Target, phosphopantetheine adenylyltransferase from Clostridia: MNIGFYPGSFDPFTNGHLHVVKSASKLFDKVIIGIGINSVKDRRFPKELMEDAIKDCLIEENLSNVNVISYDNLSVDAAISCNCNYIIRGLRNDMDYHYEENVAKINEELSNLDTIYIRSGKYGFISSTMIMDLINNNRDISSYVPNSVIKKMNLKS

Starting minibinder: NNEEEYLEAMQLVLKRLKRMNKEKIKRIIKLLEEMLKKVEDPRLKEAIKLLIKEVKKRLKEVEEEENQ

Structure prediction before any mutation:
């Protein structure tokens, strides 16, 4: 049984993240979306509300083999606690793969978890930073963020 | 963020260091040195250098234990 752990801040969850999740749901028996909350940066969107928004999105997309949790420890340890075999990472257009590979090598050396990279596809240009910039400038985000997230977070569409 | 991922990987190294055998410690040192070559942020560079020192210190301890 192959279970993939997809960690991230998801602040907010975007169409790029959803694309990765949809692809992963076809490849793995189960996918666990992990909202990491052990960061020095304050969250812009409360974790409980984002969990609910992602759950609504998963229902809307008929992704019955995908669950969402939050975790406050290391992503490797959270993945182990969820009985995951793999760490899933999304590849965006602006991602430096050499940077990600350094982290993946350390994680693999210190655990039995391999890392699977999934391209964000046509949404590879989307980042949480881009979304926050649009929000801060009162710009429409409906093309970049799932409707369930927009509704739950009470964001402009 | 790249910095947060590097910091998490470094925390994992520290958490697991006491359990590592000599060969794993040597491989981790190589990986940390590769990581150091690619980092531009001075604060993160310094953190990685300090971790490398700590891991090398542990390697020496493990080698001394083998000689007893």
């Amino acid at each position: 049984m192959n279970i993939g752990f997809y960690p991230g801040s998801f602040d907010p969850f975007t169409n790029g993240h959803l694309h990765v999740v949809k692809s992963a749901s076809k490849l793995f028996d189960k996918v666990i979306i992990g909202i990491g909350i052990n960061s020095v940066k304050d969250r812009r969107f409360p974790k409980e509300l984002m969990e609910d928004a992602i759950k609504d999105c998963l229902i809307e997309e008929n992704l019955s083999n995908v669950n969402v949790i939050s975790y406050d420890n290391l992503s490797v340890d959270a993945a182990i606690s969820c009985n995951c075999n793999y760490i899933i990472r999304g590849l965006r257009n602006d991602m430096d793969y050499h940077y990600e590979e350094n982290v993946a090598k350390i994680n693999e050396e210190l655990s039995n978890l391999d890392t699977i990279y999934i391209r964000s596809g046509k949404y590879g240009f989307i980042s949480s930073t881009m979304i926050m910039d649009l929000i801060n400038n009162n710009r429409d985000i409906s093309s970049y963020v799932p409707n369930s997230v927009i509704k739950k977070m009470n964001l402009k569409s | 963020n790249n910095e947060e991922e590097y910091l998490e990987a470094m925390q994992l190294v520290l958490k697991r260091l006491k359990r590592m055998n000599k060969e794993k410690i040597k491989r981790i040192i190589k990986l940390l040195e590769e990581m150091l070559k690619k980092v531009e942020d001075p604060r993160l560079k310094e953190a990685i250098k300090l971790l490398i020192k700590e891991v090398k210190k542990r390697l020496k301890e493990v080698e001394e234990e083998e000689n007893q």

The site was a largely helical surface of the target. Binder helix 1 ran from target Y99 across V103 and I106 to L74, D77 and L110, while helix 2 lay along target H98, N102, K105 and E109. The binder had 68 residues, so any higher number below belongs to the target.

Every structure and effect described here came from computer prediction, and none was measured. Each variant was compared with the template, meaning the best design up to that point, initially the starting minibinder.

## Variant 1

K24E, I28M, L32Q and K38E all fell in helix 2. K24 had rested on target E109, I28 on E109 and L110, and K38 on H98, while L32 grazed I106. The predicted effect was strongly negative. M28 kept only L110, the other new side chains made glancing contacts, and binder E34 lost its salt bridge to K105. Placing an acid near E109 may have contributed.

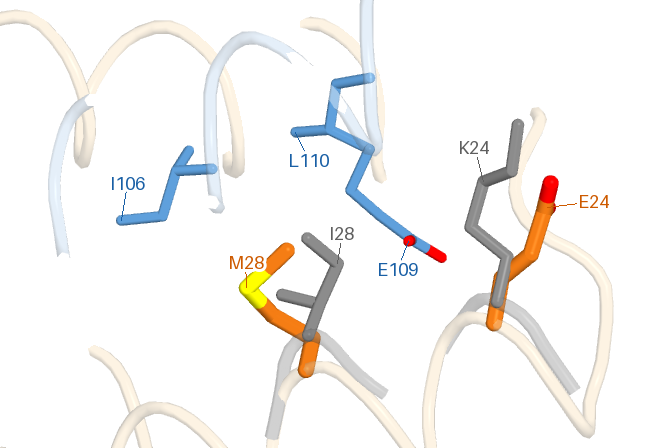
I28M and K24E near target I106, E109 and L110, with old side chains gray, new ones orange and target residues blue. Here and below, any dashes link polar atoms that lie close in one sampled model; some don't hold up in repeat predictions, and the text doesn't count them.

## Variant 2

R16M and R27S removed two arginines. R16 had formed a salt bridge with target D77 and a hydrogen bond to the L110 backbone, and R27 had paired with E109. The variant ranked lower. M16 lay against L110 and S27 hydrogen-bonded to E109, but neither could supply a positive charge. A new salt bridge from binder K24 to E109 apparently did not compensate.

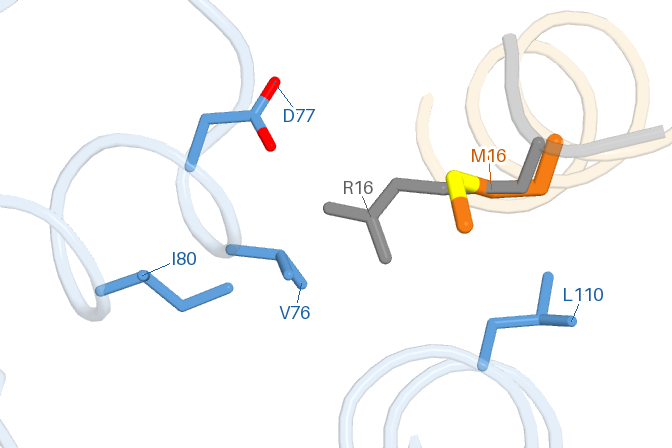
R16M beside target V76, D77, I80 and L110.

## Variant 3

N2S and Y6Q altered the start of helix 1. N2 had contacted target Y99, and Y6 had packed against Y99, N102 and V103, hydrogen-bonding to N102. The pair was predicted to be neutral, and the template was unchanged. S2 still touched Y99, while Q6 hydrogen-bonded to it and retained V103, suggesting that the aromatic ring was dispensable.

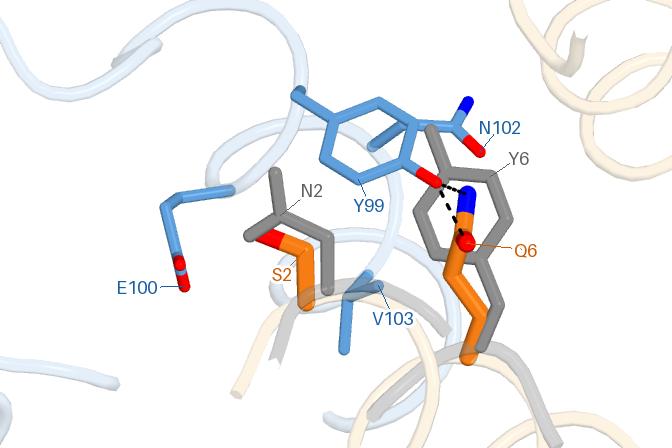
Y6Q and N2S with target Y99, E100, N102 and V103.

## Variant 4

Y6Q returned alongside E5H, R19Q and K38R. E5 had touched target V103 and formed a salt bridge with R89, but also sat near the like-charged E100. K38 had rested on H98, and R19 had no steady partner.

The combination was predicted to be beneficial, and all four replacements entered the template. H5 hydrogen-bonded to both R89 and E100 and packed against them and V103. Q6 again bonded to Y99, R38 stayed on H98, and Q19 remained free. Histidine can donate and accept hydrogen bonds without glutamate's negative charge, making H5 a plausible source of the gain, though it was not tested alone.

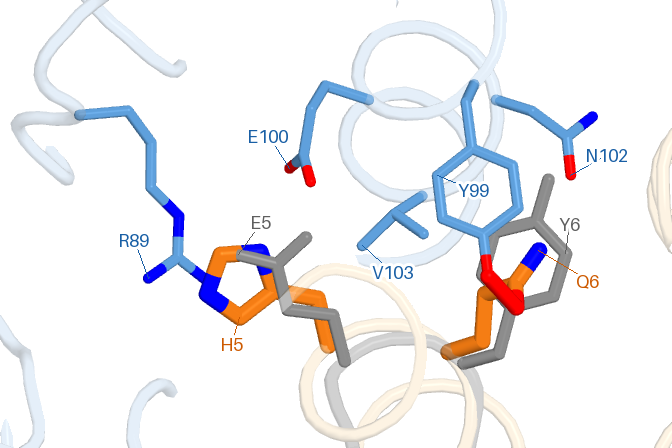
E5H and Y6Q among target R89, Y99, E100, N102 and V103.

## Variant 5

Q11N, K15V, L32F and R38N spanned both interface helices. Q11 had touched target L74, K15 had paired with D77, L32 had grazed I106, and R38 had lain on H98. This variant ranked far lower. F32 reached I106 and N38 engaged Y99, but N11 and V15 only brushed L74. Losing that packing and the D77 salt bridge probably outweighed the additions.

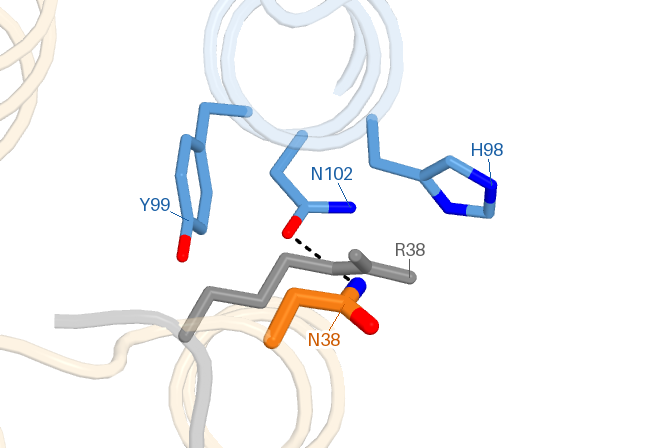
R38N near target H98, Y99 and N102.

## Variant 6

Next came N2I, H5N, K15R and L32S. N2 had touched target Y99, H5 had linked R89 and E100, K15 had paired with D77, and L32 had skimmed I106. The predicted effect was negative. I2 packed on Y99 and E100, R15 preserved the salt bridge, and S32 had no partner. N5 retained only V103, so its missing hydrogen bonds were a likely cost.

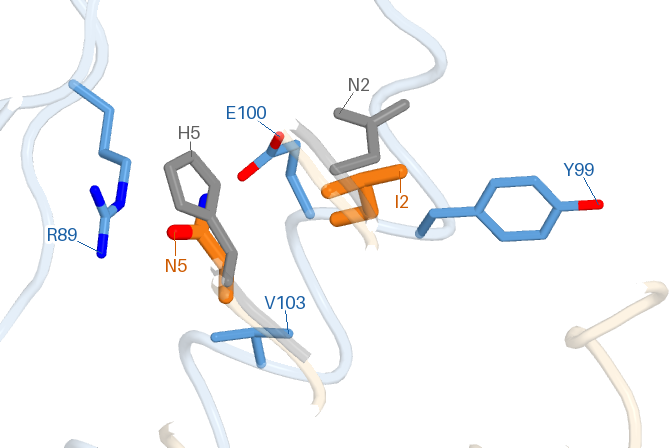
H5N and N2I with target R89, Y99, E100 and V103.

## Variant 7

A9H enlarged an alanine that sat against target I106, and V39A trimmed a loop residue that grazed Y99. Together they were predicted to be strongly deleterious. A39 lost contact, while H9 hydrogen-bonded to Y99 and touched V103 and I106. Binder Q6 lost V103, hinting that the ring crowded a close-fitting spot despite its extra contacts.

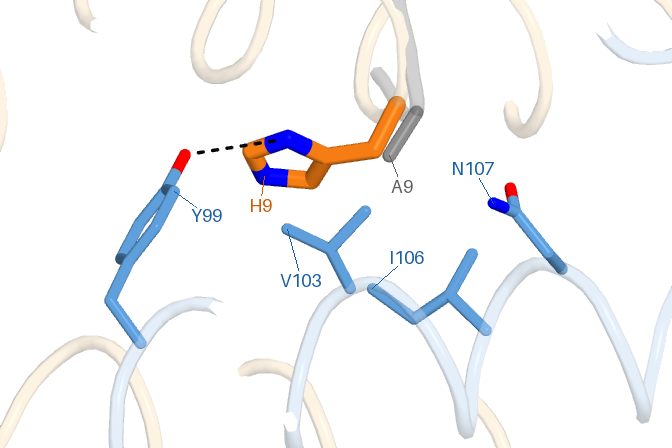
A9H facing target Y99, V103, I106 and N107.

## Variant 8

E4A, Q6R, L12Y and R16Q all lay in helix 1. E4 had brushed target S9 and S39, Q6 had contacted Y99 and V103, L12 had nestled among L74, V76 and L110, and R16 had held D77 and the L110 backbone. The ranking fell sharply. A4 touched nothing steadily, R6 lost V103, and Q16 merely packed on L110. Y12 kept leucine's partners and added S111. The lost salt bridge and a bulky, more polar ring in a hydrophobic patch were both possible causes.

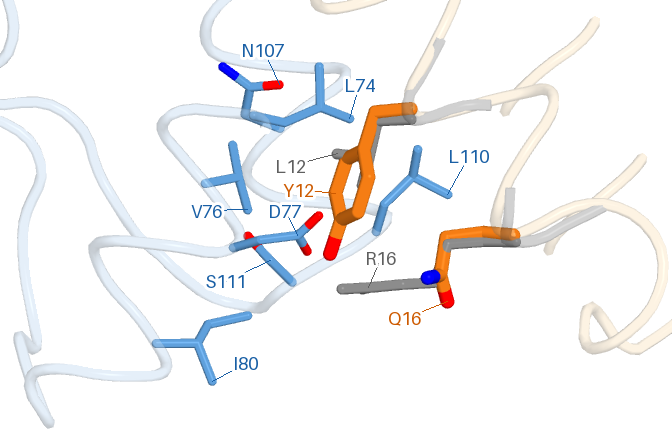
L12Y and R16Q with target L74, V76, D77, I80, N107, L110 and S111.

## Variant 9

N2S reappeared, now with V39S. N2 had packed against target Y99, which V39 only grazed. The variant ranked higher, and both serines were carried into the template. S2 kept Y99 and added a hydrogen bond to E100, while binder S39 remained peripheral. That bond, absent in variant 3, may explain the gain, although V39S could also have helped.

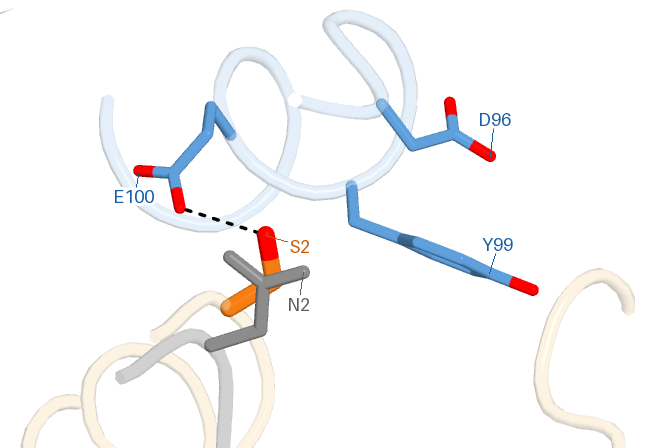
N2S beside target D96, Y99 and E100.

## Variant 10

H5W and I28Y introduced large aromatics. H5 had bridged target R89 and E100, and I28 had packed on E109 and L110. A large negative effect was predicted. W5 reached target P7 and I87 and still bonded to E100, and Y28 bonded to E109. However, the hydrogen bond to R89 vanished, as did binder S2's contacts. The extra bulk may have disturbed the fit of helix 1.

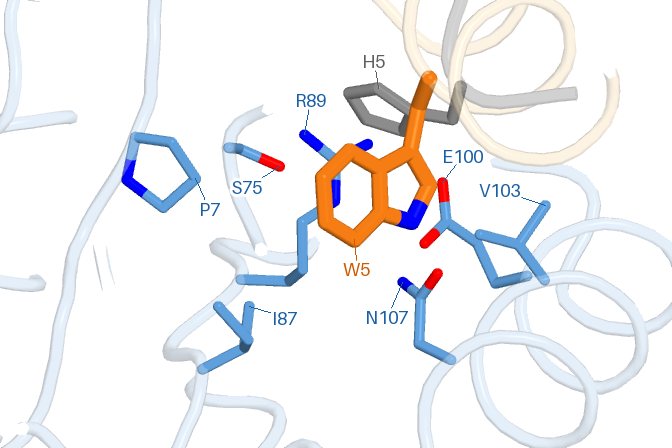
H5W among target P7, S75, I87, R89, E100, V103 and N107.

## Variant 11

H5Y, E8I, L12M and R16F reworked the face of helix 1. H5 had hydrogen-bonded to target R89 and E100, E8 to S75 and its backbone, and R16 to the L110 backbone while pairing with D77. L12 had filled the patch around V76. The set was predicted to be severely deleterious. The binder could not be placed reliably, leaving no contacts to interpret, but replacing three polar anchors at once was a plausible cause.

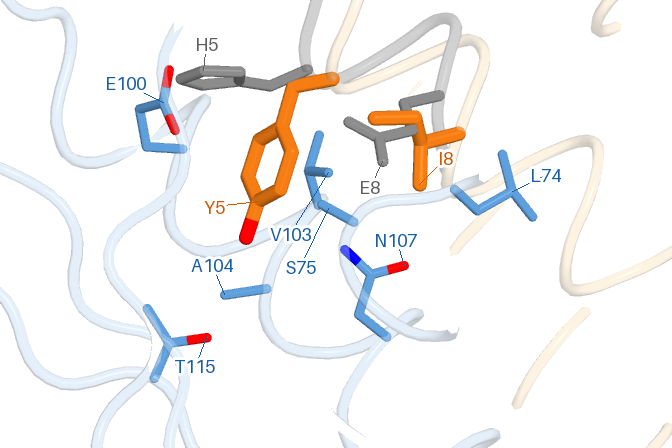
H5Y and E8I with target L74, S75, E100, V103, A104, N107 and T115.

## Variant 12

R27S was tried again, with M35L. R27 had formed a salt bridge with target E109, and M35 had rested on N102. The variant ranked below the template. L35 kept N102 and added Y99, whereas S27 hardly reached E109. As in variant 2, the lost charge pair offered a likely explanation.

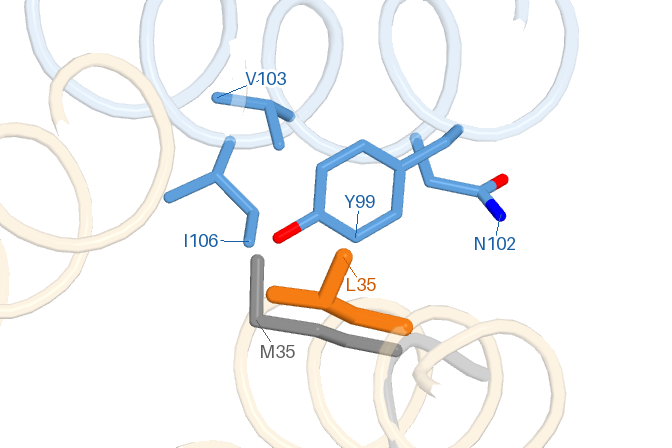
M35L near target Y99, N102, V103 and I106.

## Variant 13

S2Y, K15R, R16N and R27D were combined. S2 had hydrogen-bonded to target E100, K15 and R16 had paired with D77, and R27 with E109. The predicted effect was large and negative. Y2 packed on M95, Y99 and E100 without the hydrogen bond, and R15 kept its salt bridge. N16 lost D77, and D27 put a negative charge beside E109, probably turning attraction into repulsion.

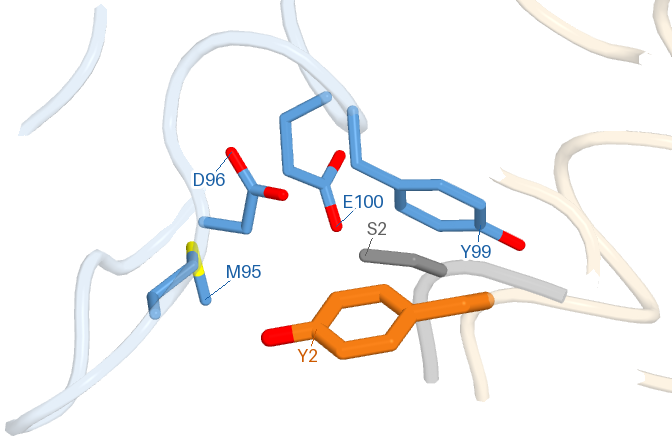
S2Y with target M95, D96, Y99 and E100.

## Variant 14

This variant carried H5S, M10I, L31R and R38K. H5 had linked target R89 and E100, L31 had packed on K105 and I106, R38 now lay against Y99, and M10 had no steady partner. It ranked much lower. S5 barely reached histidine's partners, and R31 bonded to N102 but approached the like-charged K105; either could have been costly. K38 kept Y99, and I10 stayed off the interface.

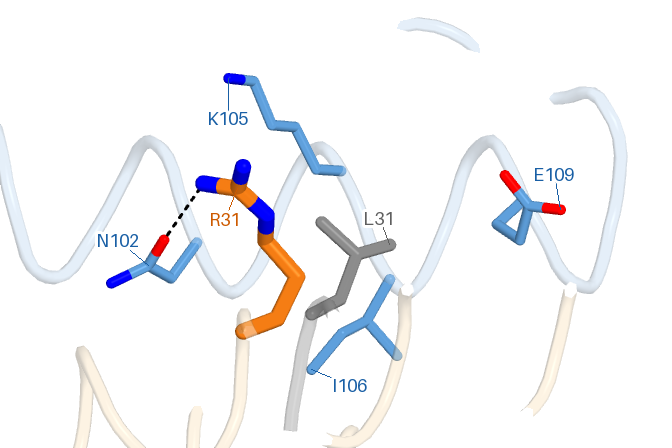
L31R beside target N102, K105, I106 and E109.

## Variant 15

The replacements were A9S, V13L, K15R and S39N. A9 had touched target I106, V13 had touched L110, K15 had paired with D77, and binder S39 had grazed Y99. They were predicted to be highly deleterious. The binder shifted, leaving S9 and R15 without steady partners, though L13 retained L110 and N39 still grazed Y99. Since R15 had kept its salt bridge in earlier variants, altered packing at 9 or 13 seemed a likelier trigger.

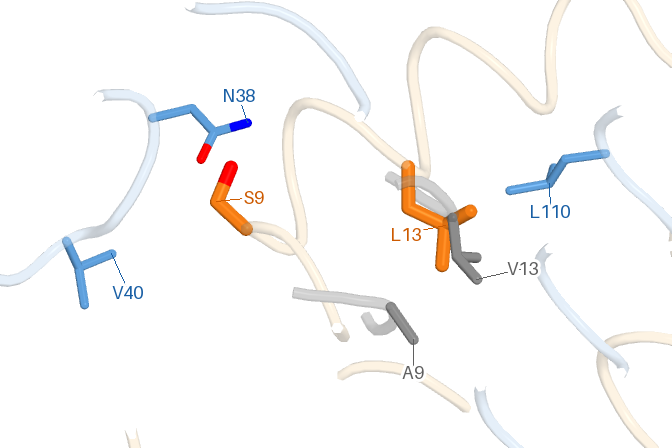
V13L and A9S with target N38, V40 and L110, the old binder superimposed on the new.

## Variant 16

H5F, Q6E, A9R and Q11N clustered early in helix 1. H5 had engaged target R89 and E100, Q6 Y99 and V103, A9 I106, and Q11 L74. The predicted effect was strongly negative. The binder moved, F5, E6 and N11 had no steady contacts, and R9 bonded to the backbone of target I37 and N73. Arginine may not have fitted alanine's space, and phenylalanine could not reproduce histidine's hydrogen bonds.

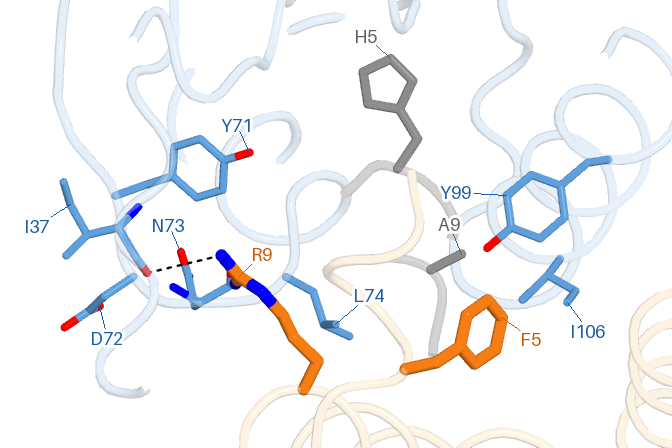
A9R and H5F with target I37, Y71, D72, N73, L74, Y99 and I106, the old binder superimposed on the new.

## Variant 17

R27K, L31Y and E34S changed helix 2, and R43E changed helix 3. R27 had paired with target E109, L31 had packed on K105 and I106, E34 had brushed N102 and K105, and R43 had no steady partner. The variant ranked lower. K27 and Y31 preserved their predecessors' contacts, S34 bonded to N102, and E43 remained free. These contacts did not explain the decline, although binder S2, H5 and Q6 each lost some packing.

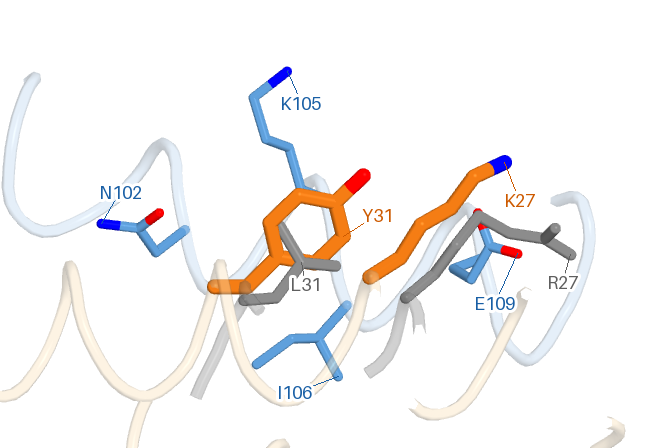
L31Y and R27K with target N102, K105, I106 and E109.

## Variant 18

E8R, A9V, K15E and R38Q were made together. E8 had hydrogen-bonded to target S75, A9 had touched I106, K15 had paired with D77, and R38 had lain on Y99. The prediction was strongly negative. V9 added V103 and Q38 contacted H98 and N102, but R8 lost the S75 bonds and E15 faced the like-charged D77. The two charge reversals were the likeliest causes.

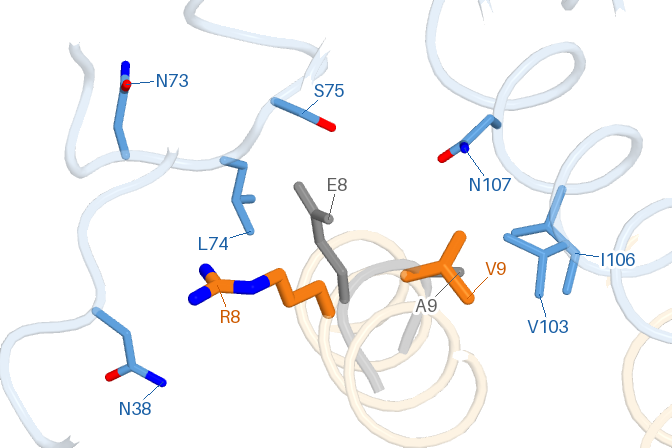
E8R and A9V with target N38, N73, L74, S75, V103, I106 and N107.

## The resulting design

Variant 9 was the best overall. It ranked above the start, had a confidently predicted interface, and carried N2S, E5H, Y6Q, R19Q, K38R and V39S.

Final sequence: NSEEHQLEAMQLVLKRLKQMNKEKIKRIIKLLEEMLKRSEDPRLKEAIKLLIKEVKKRLKEVEEEENQ

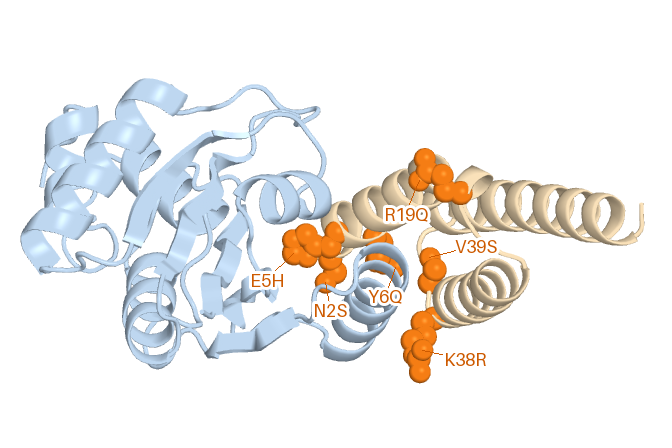
The final complex, with the target pale blue, the binder pale orange and side chains differing from the start as orange spheres.

## What the target wants

Because replacements always came in groups, preferences at single positions remained inferences. At the start of helix 1, the predictions favored polar side chains: histidine at 5 between target R89 and E100, serine at 2 beside E100, and glutamate at 8 for S75. Glutamine sufficed at 6. Across the hydrophobic stretch of L74, V76, I106 and L110, they favored modest nonpolar residues, namely binder A9, L12, V13, I28 and L31. Along the acidic edge, they favored positive charge, with binder K15 and R16 facing D77 and R27 facing E109.

The predictions disfavored acids near D77 or E109, arginine near K105, the loss of R16 or R27, and any tested departure from H5 or A9. Variants with larger rings at 5, 9, 12 or 28 ranked far lower even when they added contacts, suggesting that close fit and matched charge mattered more than extra bulk.